A binder for this site, on a metal-binding protein from Rhodobacterales, faces a mixed chemical problem. Nonpolar side chains that can be shielded from water lie beside charged arginines and a strand edge with backbone groups open to hydrogen bonding.

Target: MQDEPALLSVCTTCRDGREKDTGARGGSRLAKAIHARLDELIAAGATLRGVTCMSQCKRPCIVSLCQDERFTYVFGDLDPERPEHIDALLDLVARYKEAPEGFLGRTDRPEPLRANILGRFPPTRSASLLVTHLDPIAAE

Starting minibinder: QMSKAQEELMALFFEMNGEMHGQDPKEKKKTFEKYLPKFMELAKKYKAGLVAMEPDPEDPDLPGGVMMRPAS

This is the structural model for those sequences.
Amino acid sequence: MQDEPALLSVCTTCRDGREKDTGARGGSRLAKAIHARLDELIAAGATLRGVTCMSQCKRPCIVSLCQDERFTYVFGDLDPERPEHIDALLDLVARYKEAPEGFLGRTDRPEPLRANILGRFPPTRSASLLVTHLDPIAAE
Amino acid sequence: QMSKAQEELMALFFEMNGEMHGQDPKEKKKTFEKYLPKFMELAKKYKAGLVAMEPDPEDPDLPGGVMMRPAS
Repeated sequence: MQDEPALLSVCTTCRDGREKDTGARGGSRLAKAIHARLDELIAAGATLRGVTCMSQCKRPCIVSLCQDERFTYVFGDLDPERPEHIDALLDLVARYKEAPEGFLGRTDRPEPLRANILGRFPPTRSASLLVTHLDPIAAE
Repeated sequence: QMSKAQEELMALFFEMNGEMHGQDPKEKKKTFEKYLPKFMELAKKYKAGLVAMEPDPEDPDLPGGVMMRPAS
């Protein structure tokens, strides 16, 4: 049984409109909030990485969760000052590690992470019947 | 180069995601179908395959998903 960690990435450059009051970007505050619970994240099966914004900060704050051969998730609307959002991310990681290919349907995700999903991207090779493999060159 | 390809794919994907905002599942499926040829054209530009998932009516907030598959 493979025990490689998943990777939880936080966009540290996202602005959530609280920068004047807090002195820091929302993404930086989210990364700090998750890092304060790093032992719990590692126990759930993931490591933490900060990344620069990939022009998707229309629904700040943004995280992604990925691992080779598993689905990749992107979530927005995360609030660094709501502990239930951090709780949900830790719970999500545990569920992600248990699920085949990391596939999680809506009800498999904790409730704070249902409406704010921005994408669920398949691995390049997937056994899922929901996935279509297309070859643009062969599609004439 | 695959990192540039994925960047362009994600930009196009999130353009579609913005268009889908507020659409019901049938409308989202139609929007995804409208964008699918654009995703295919981008994959063709980078000589890559495309892995795709349609919007799932049982997950109404999810716009579907796409990923480039390296040529080899």

All structures and outcomes here are computed rather than measured, with each swap's effect inferred from the predicted interface.

At the outset, the binder's first helix covers target L118 and F121, and its second meets L134 and P136. Its first strand pairs with target T132 and L134, an acidic loop faces R106 and R109, and its second strand crosses P122 and T124. Each mutant is compared with the parent sequence, the best design up to that point.

G65→A underperforms in silico. This second-strand glycine only grazes target R120, F121 and P122, and the alanine mutant cannot be placed reliably. There may be too little room for a methyl group, or the backbone may need glycine's flexibility.

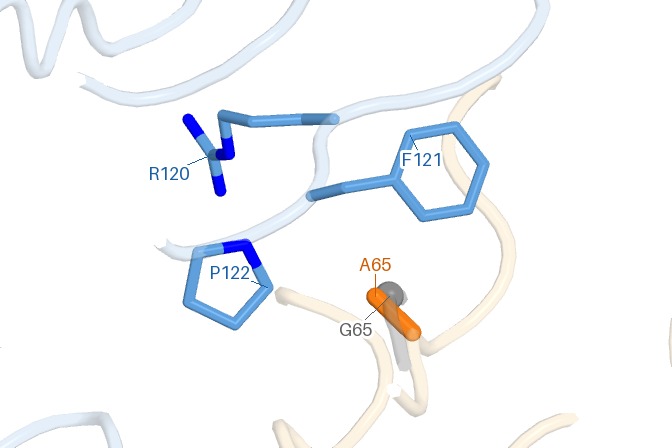
G65→A beside target R120, F121 and P122, with the old side chain gray, the new one orange and target residues blue. Each close-up shows one of several predicted models, with close polar atoms joined by dashes; some don't hold up in repeat predictions, and the text doesn't count them.

F14→W + M68→I is predicted to improve binding and becomes the parent sequence. In the first helix, tryptophan rests on target L118 as phenylalanine did, while position 68 on the second strand stays peripheral. Binder D59 gains a salt bridge to target R120, and binder N17 loses its hydrogen bond to L118. The larger ring may bury more surface, but this comparison cannot separate the swaps.

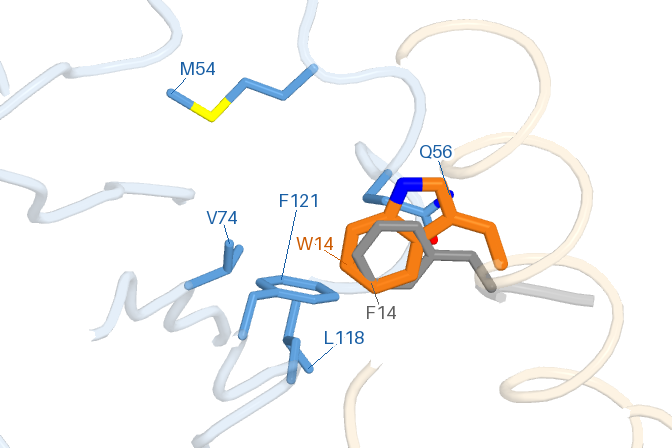
F14→W among target M54, Q56, V74, L118 and F121.

L62→I leaves predicted binding about the same, so leucine stays. The loop residue keeps target I117 and R120 but loses G119, suggesting that its exact nonpolar shape matters little.

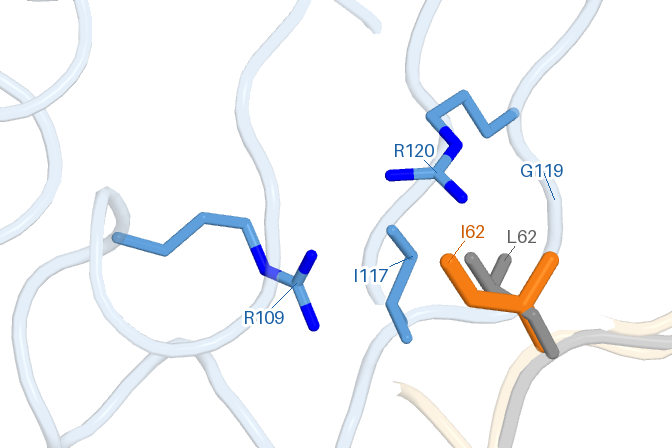
L62→I near target I117, G119 and R120.

W14→Y + D61→L is predicted to impair binding. Tyrosine loses the helix's hold on target L118, and leucine in the loop still meets A115 but cannot replace aspartate's salt bridge to R106. Either loss could be responsible.

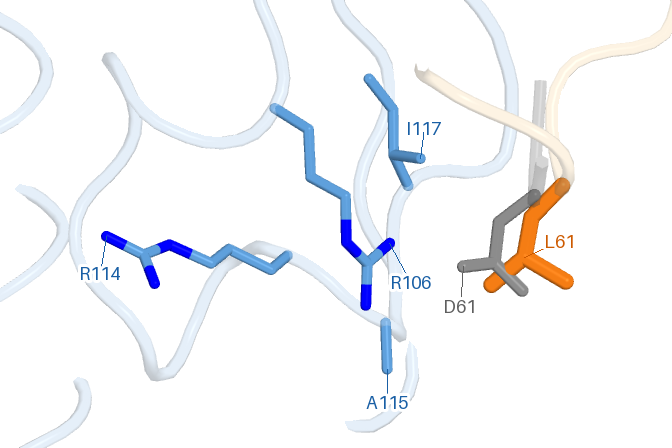
D61→L near target R106, R114, A115 and I117.

With G49→T, the mutant outperforms the parent sequence by a wide margin in silico and replaces it. Glycine on the first strand only brushes target L134 and P136, whereas threonine lies against H133. Its branched side chain also favors strand geometry and may steady the pairing. Nearby, binder R69 gains a hydrogen bond to the backbone of target T124.

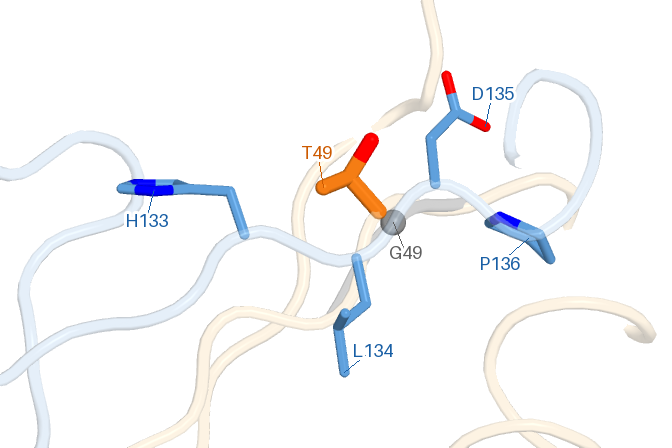
G49→T alongside target H133, L134, D135 and P136.

R69→I underperforms badly in silico. Isoleucine on the second strand still touches target T124, but gives up the hydrogen bond to its backbone and the contact with R125. Arginine's reach and polar tip apparently outweigh any repulsion from R125.

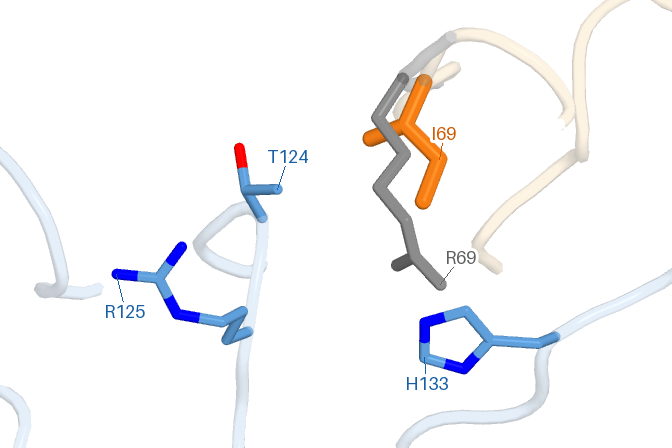
R69→I near target T124, R125 and H133.

W14→F is predicted to impair binding severely. Tryptophan now lies against both target L118 and F121, which the smaller ring scarcely reaches. This reversion isolates position 14 and suggests that tryptophan contributed to the earlier paired gain.

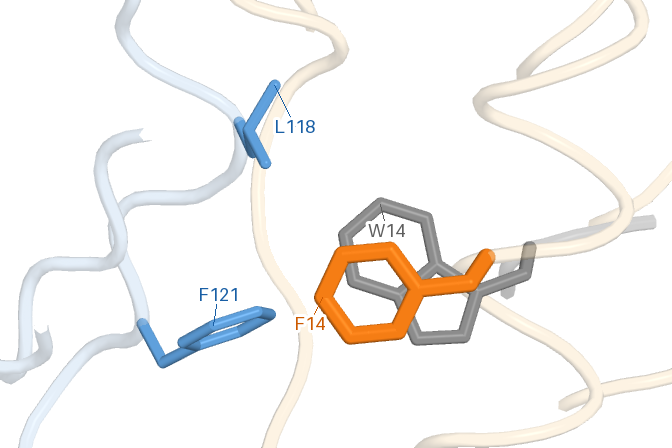
W14→F beside target L118 and F121.

The I68→Y mutant underperforms in silico. Both residues merely skim target T124, so their own contacts do not explain the result, although neighboring binder M67 loses its contact with T124.

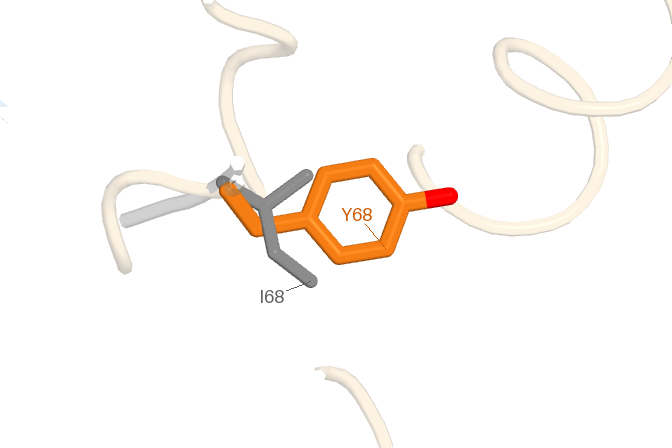
I68→Y, with no target residue close enough to be drawn.

For R69→F, the prediction is greatly impaired binding. The ring settles against target P123 and T124 but cannot donate arginine's hydrogen bond, and binder T49 and V51 lose contact with H133 and T124, respectively. Nonpolar bulk seems a poor substitute here.

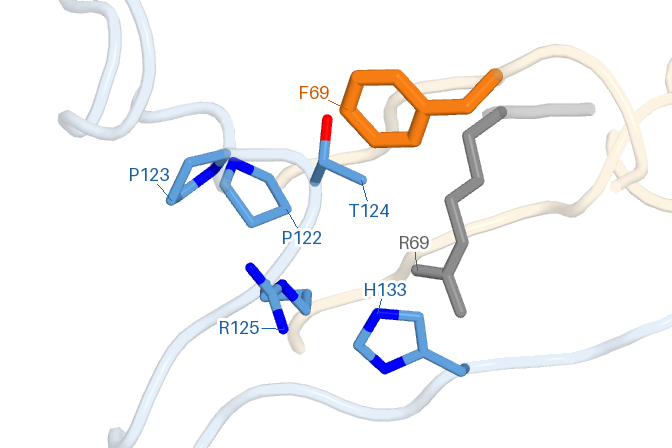
R69→F among target P122, P123, T124, R125 and H133.

L62→D outperforms the parent sequence in silico and is carried forward. The loop trades leucine's packing against target I117, G119 and R120 for a salt bridge with R120, and binder N17 recovers its hydrogen bond to the L118 backbone. Since isoleucine made little difference, complementary charge probably offers more here than nonpolar shape.

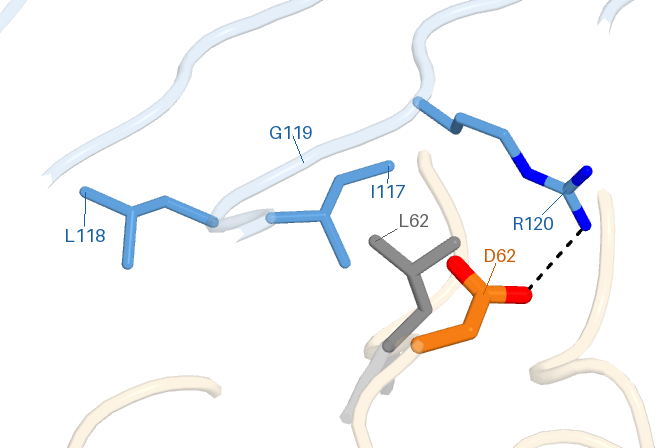
L62→D near target I117, L118, G119 and R120.

L50→W is predicted to impair binding sharply. Like leucine, tryptophan on the first strand keeps both backbone pairing and packing with target L134. Binder M40 and K44, however, lose contact with target P136, so the bulky ring may displace the second helix.

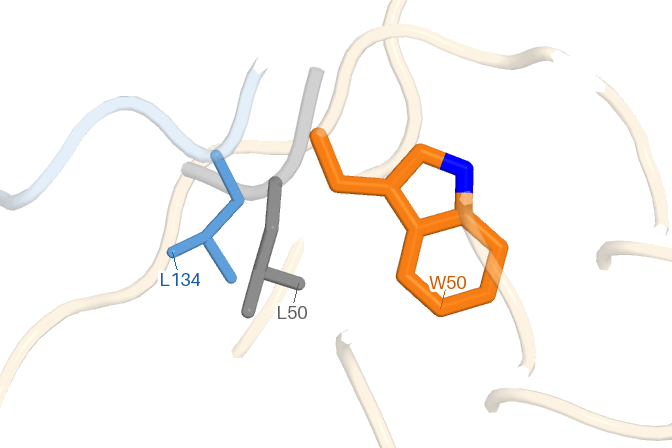
L50→W beside target L134.

P60→M makes no appreciable difference in silico and is not kept. Proline in the loop leans on target R106, while methionine finds no lasting partner, which suggests that this contact is dispensable.

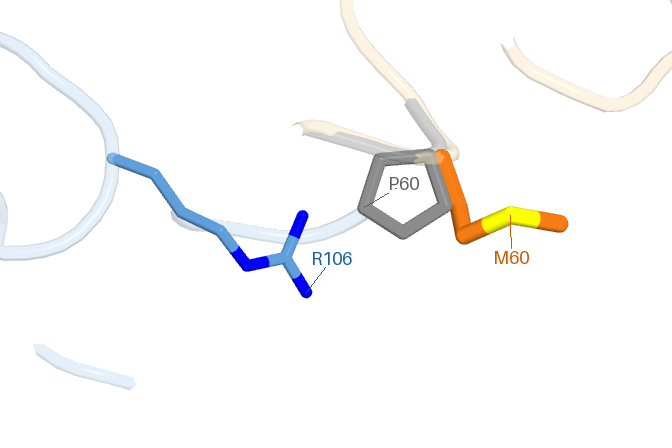
P60→M near target R106.

M67→L underperforms in silico. Methionine stretches from the second strand across target F121, P122 and T124, whereas leucine retains only T124. A longer, unbranched chain appears to fit this surface better.

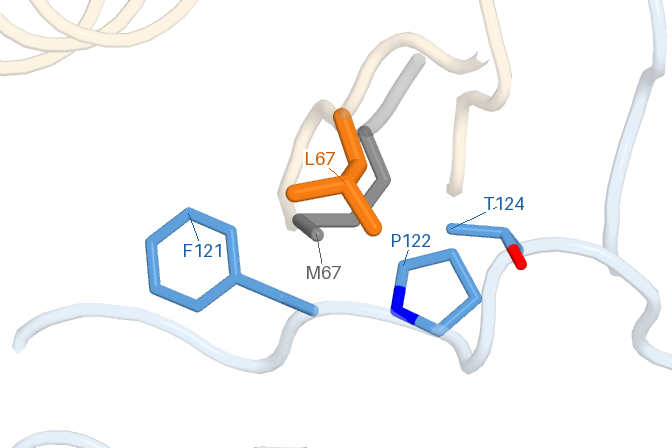
M67→L beside target F121, P122 and T124.

R69→F, now in the parent sequence carrying D62, again underperforms heavily in silico. Here arginine donates hydrogen bonds to target H133 as well as the T124 backbone, and phenylalanine's packing against P123 and T124 seems not to compensate.

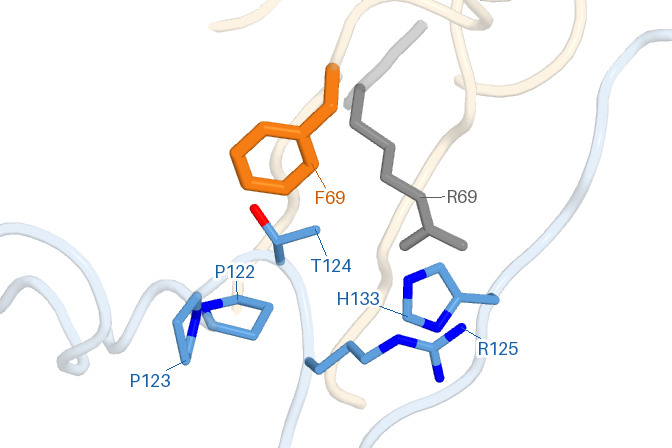
R69→F with target P122, P123, T124, R125 and H133.

M10→D + M67→P is predicted to impair binding greatly. Both methionines touch target F121 in the parent sequence, and the mutant has no dependable bound arrangement. Aspartate would bring charge to a nonpolar patch and proline could distort the second strand, but their effects are not separable.

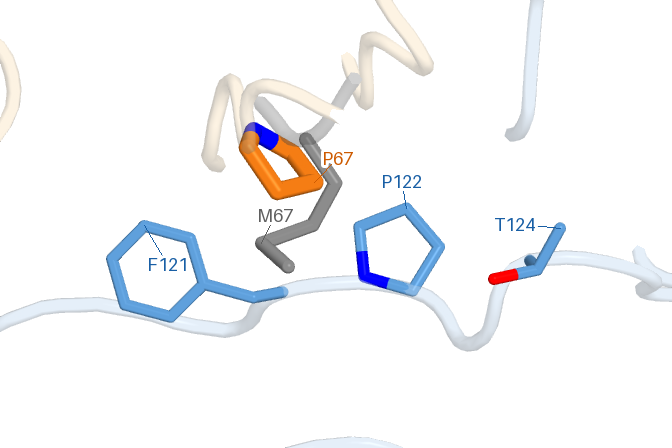
M67→P near target F121, P122 and T124.

A43→E + A52→M underperforms severely in silico, and its placement is uncertain. In the parent sequence, A43 on the second helix sits at the fringe of target P136, and A52 pairs its backbone with target T132. Either larger side chain might crowd the region around the paired strands.

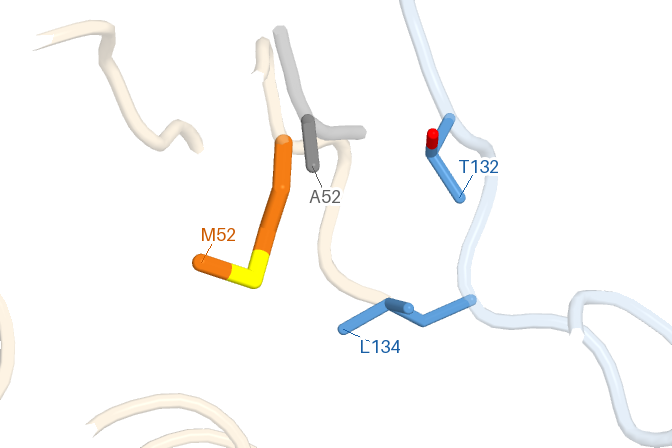
A52→M beside target T132 and L134.

With F13→L + G18→S, predicted binding is strongly impaired. In the first helix, leucine keeps target F121 but loses G119, and binder M10 and W14 also lose F121. Position 18 has no persistent contact either way, which points toward the missing ring without excluding an effect of serine.

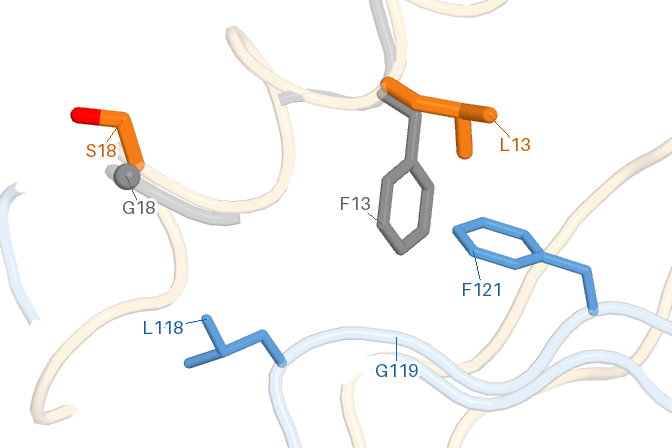
F13→L + G18→S with target L118, G119 and F121.

F13→M + W14→Y underperforms by a large margin in silico. Methionine keeps only target F121. Tryptophan spans target Q56, V74, L118 and F121, whereas tyrosine just grazes target S55 and Q56. Together the swaps appear to strip away much of the helix's nonpolar cover.

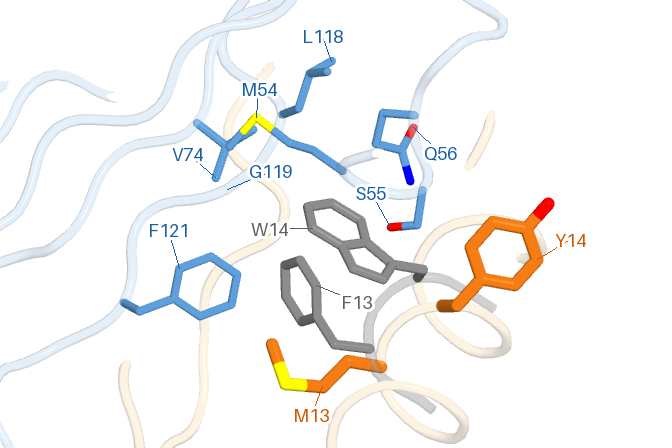
F13→M + W14→Y among target S55, Q56, V74, L118, G119 and F121.

M10→F performs about as well as the parent sequence in silico and is not adopted. Either side chain reaches from the first helix to target F121, suggesting tolerance for different nonpolar shapes.

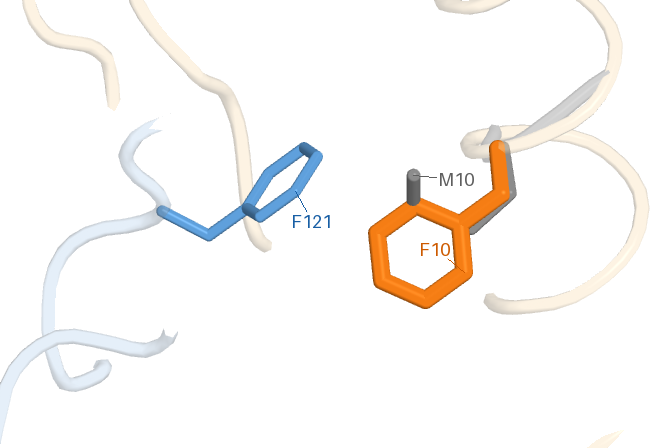
M10→F beside target F121.

The best design overall carries F14→W + G49→T + L62→D + M68→I and far outperforms the starting binder in silico, with a confidently predicted interface.

Final minibinder: QMSKAQEELMALFWEMNGEMHGQDPKEKKKTFEKYLPKFMELAKKYKATLVAMEPDPEDPDDPGGVMIRPAS

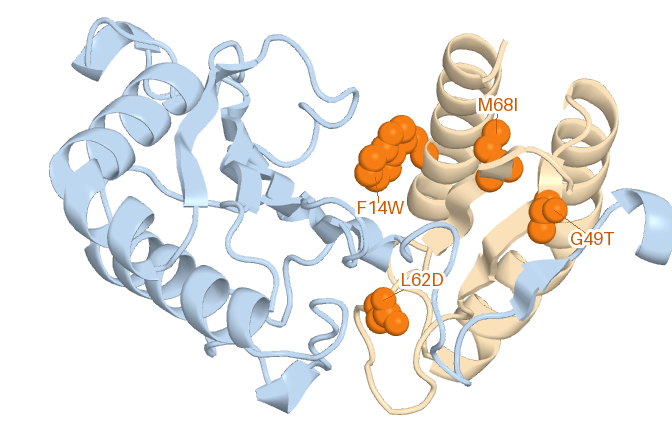
The whole final complex, with the target pale blue, the binder pale orange and side chains that differ from the start as orange spheres.

The predictions favor a binder that matches each part of this site with its own chemistry. Over the target's nonpolar patch around L118 and F121, they favor tryptophan at binder position 14, supported by phenylalanine at 13, methionine or phenylalanine at 10, and methionine at 67. Along the target strand from T132 to L134, they favor threonine at 49 and backbone pairing through binder L50 and A52. Aspartates at 59, 61 and 62 complement target R106, R109 and R120, while arginine at 69 supplies hydrogen bonds to T124 and H133.

The swaps to avoid, by the same predictions, are smaller rings at 14, nonpolar residues at 69, tryptophan at 50, leucine at 67, tyrosine at 68 and even an added methyl group at 65. Charge at 10 or 43, bulk at 52, proline at 67, and loss of the ring at 13 or the acid at 61 are also suspect, though each appears only in a paired swap.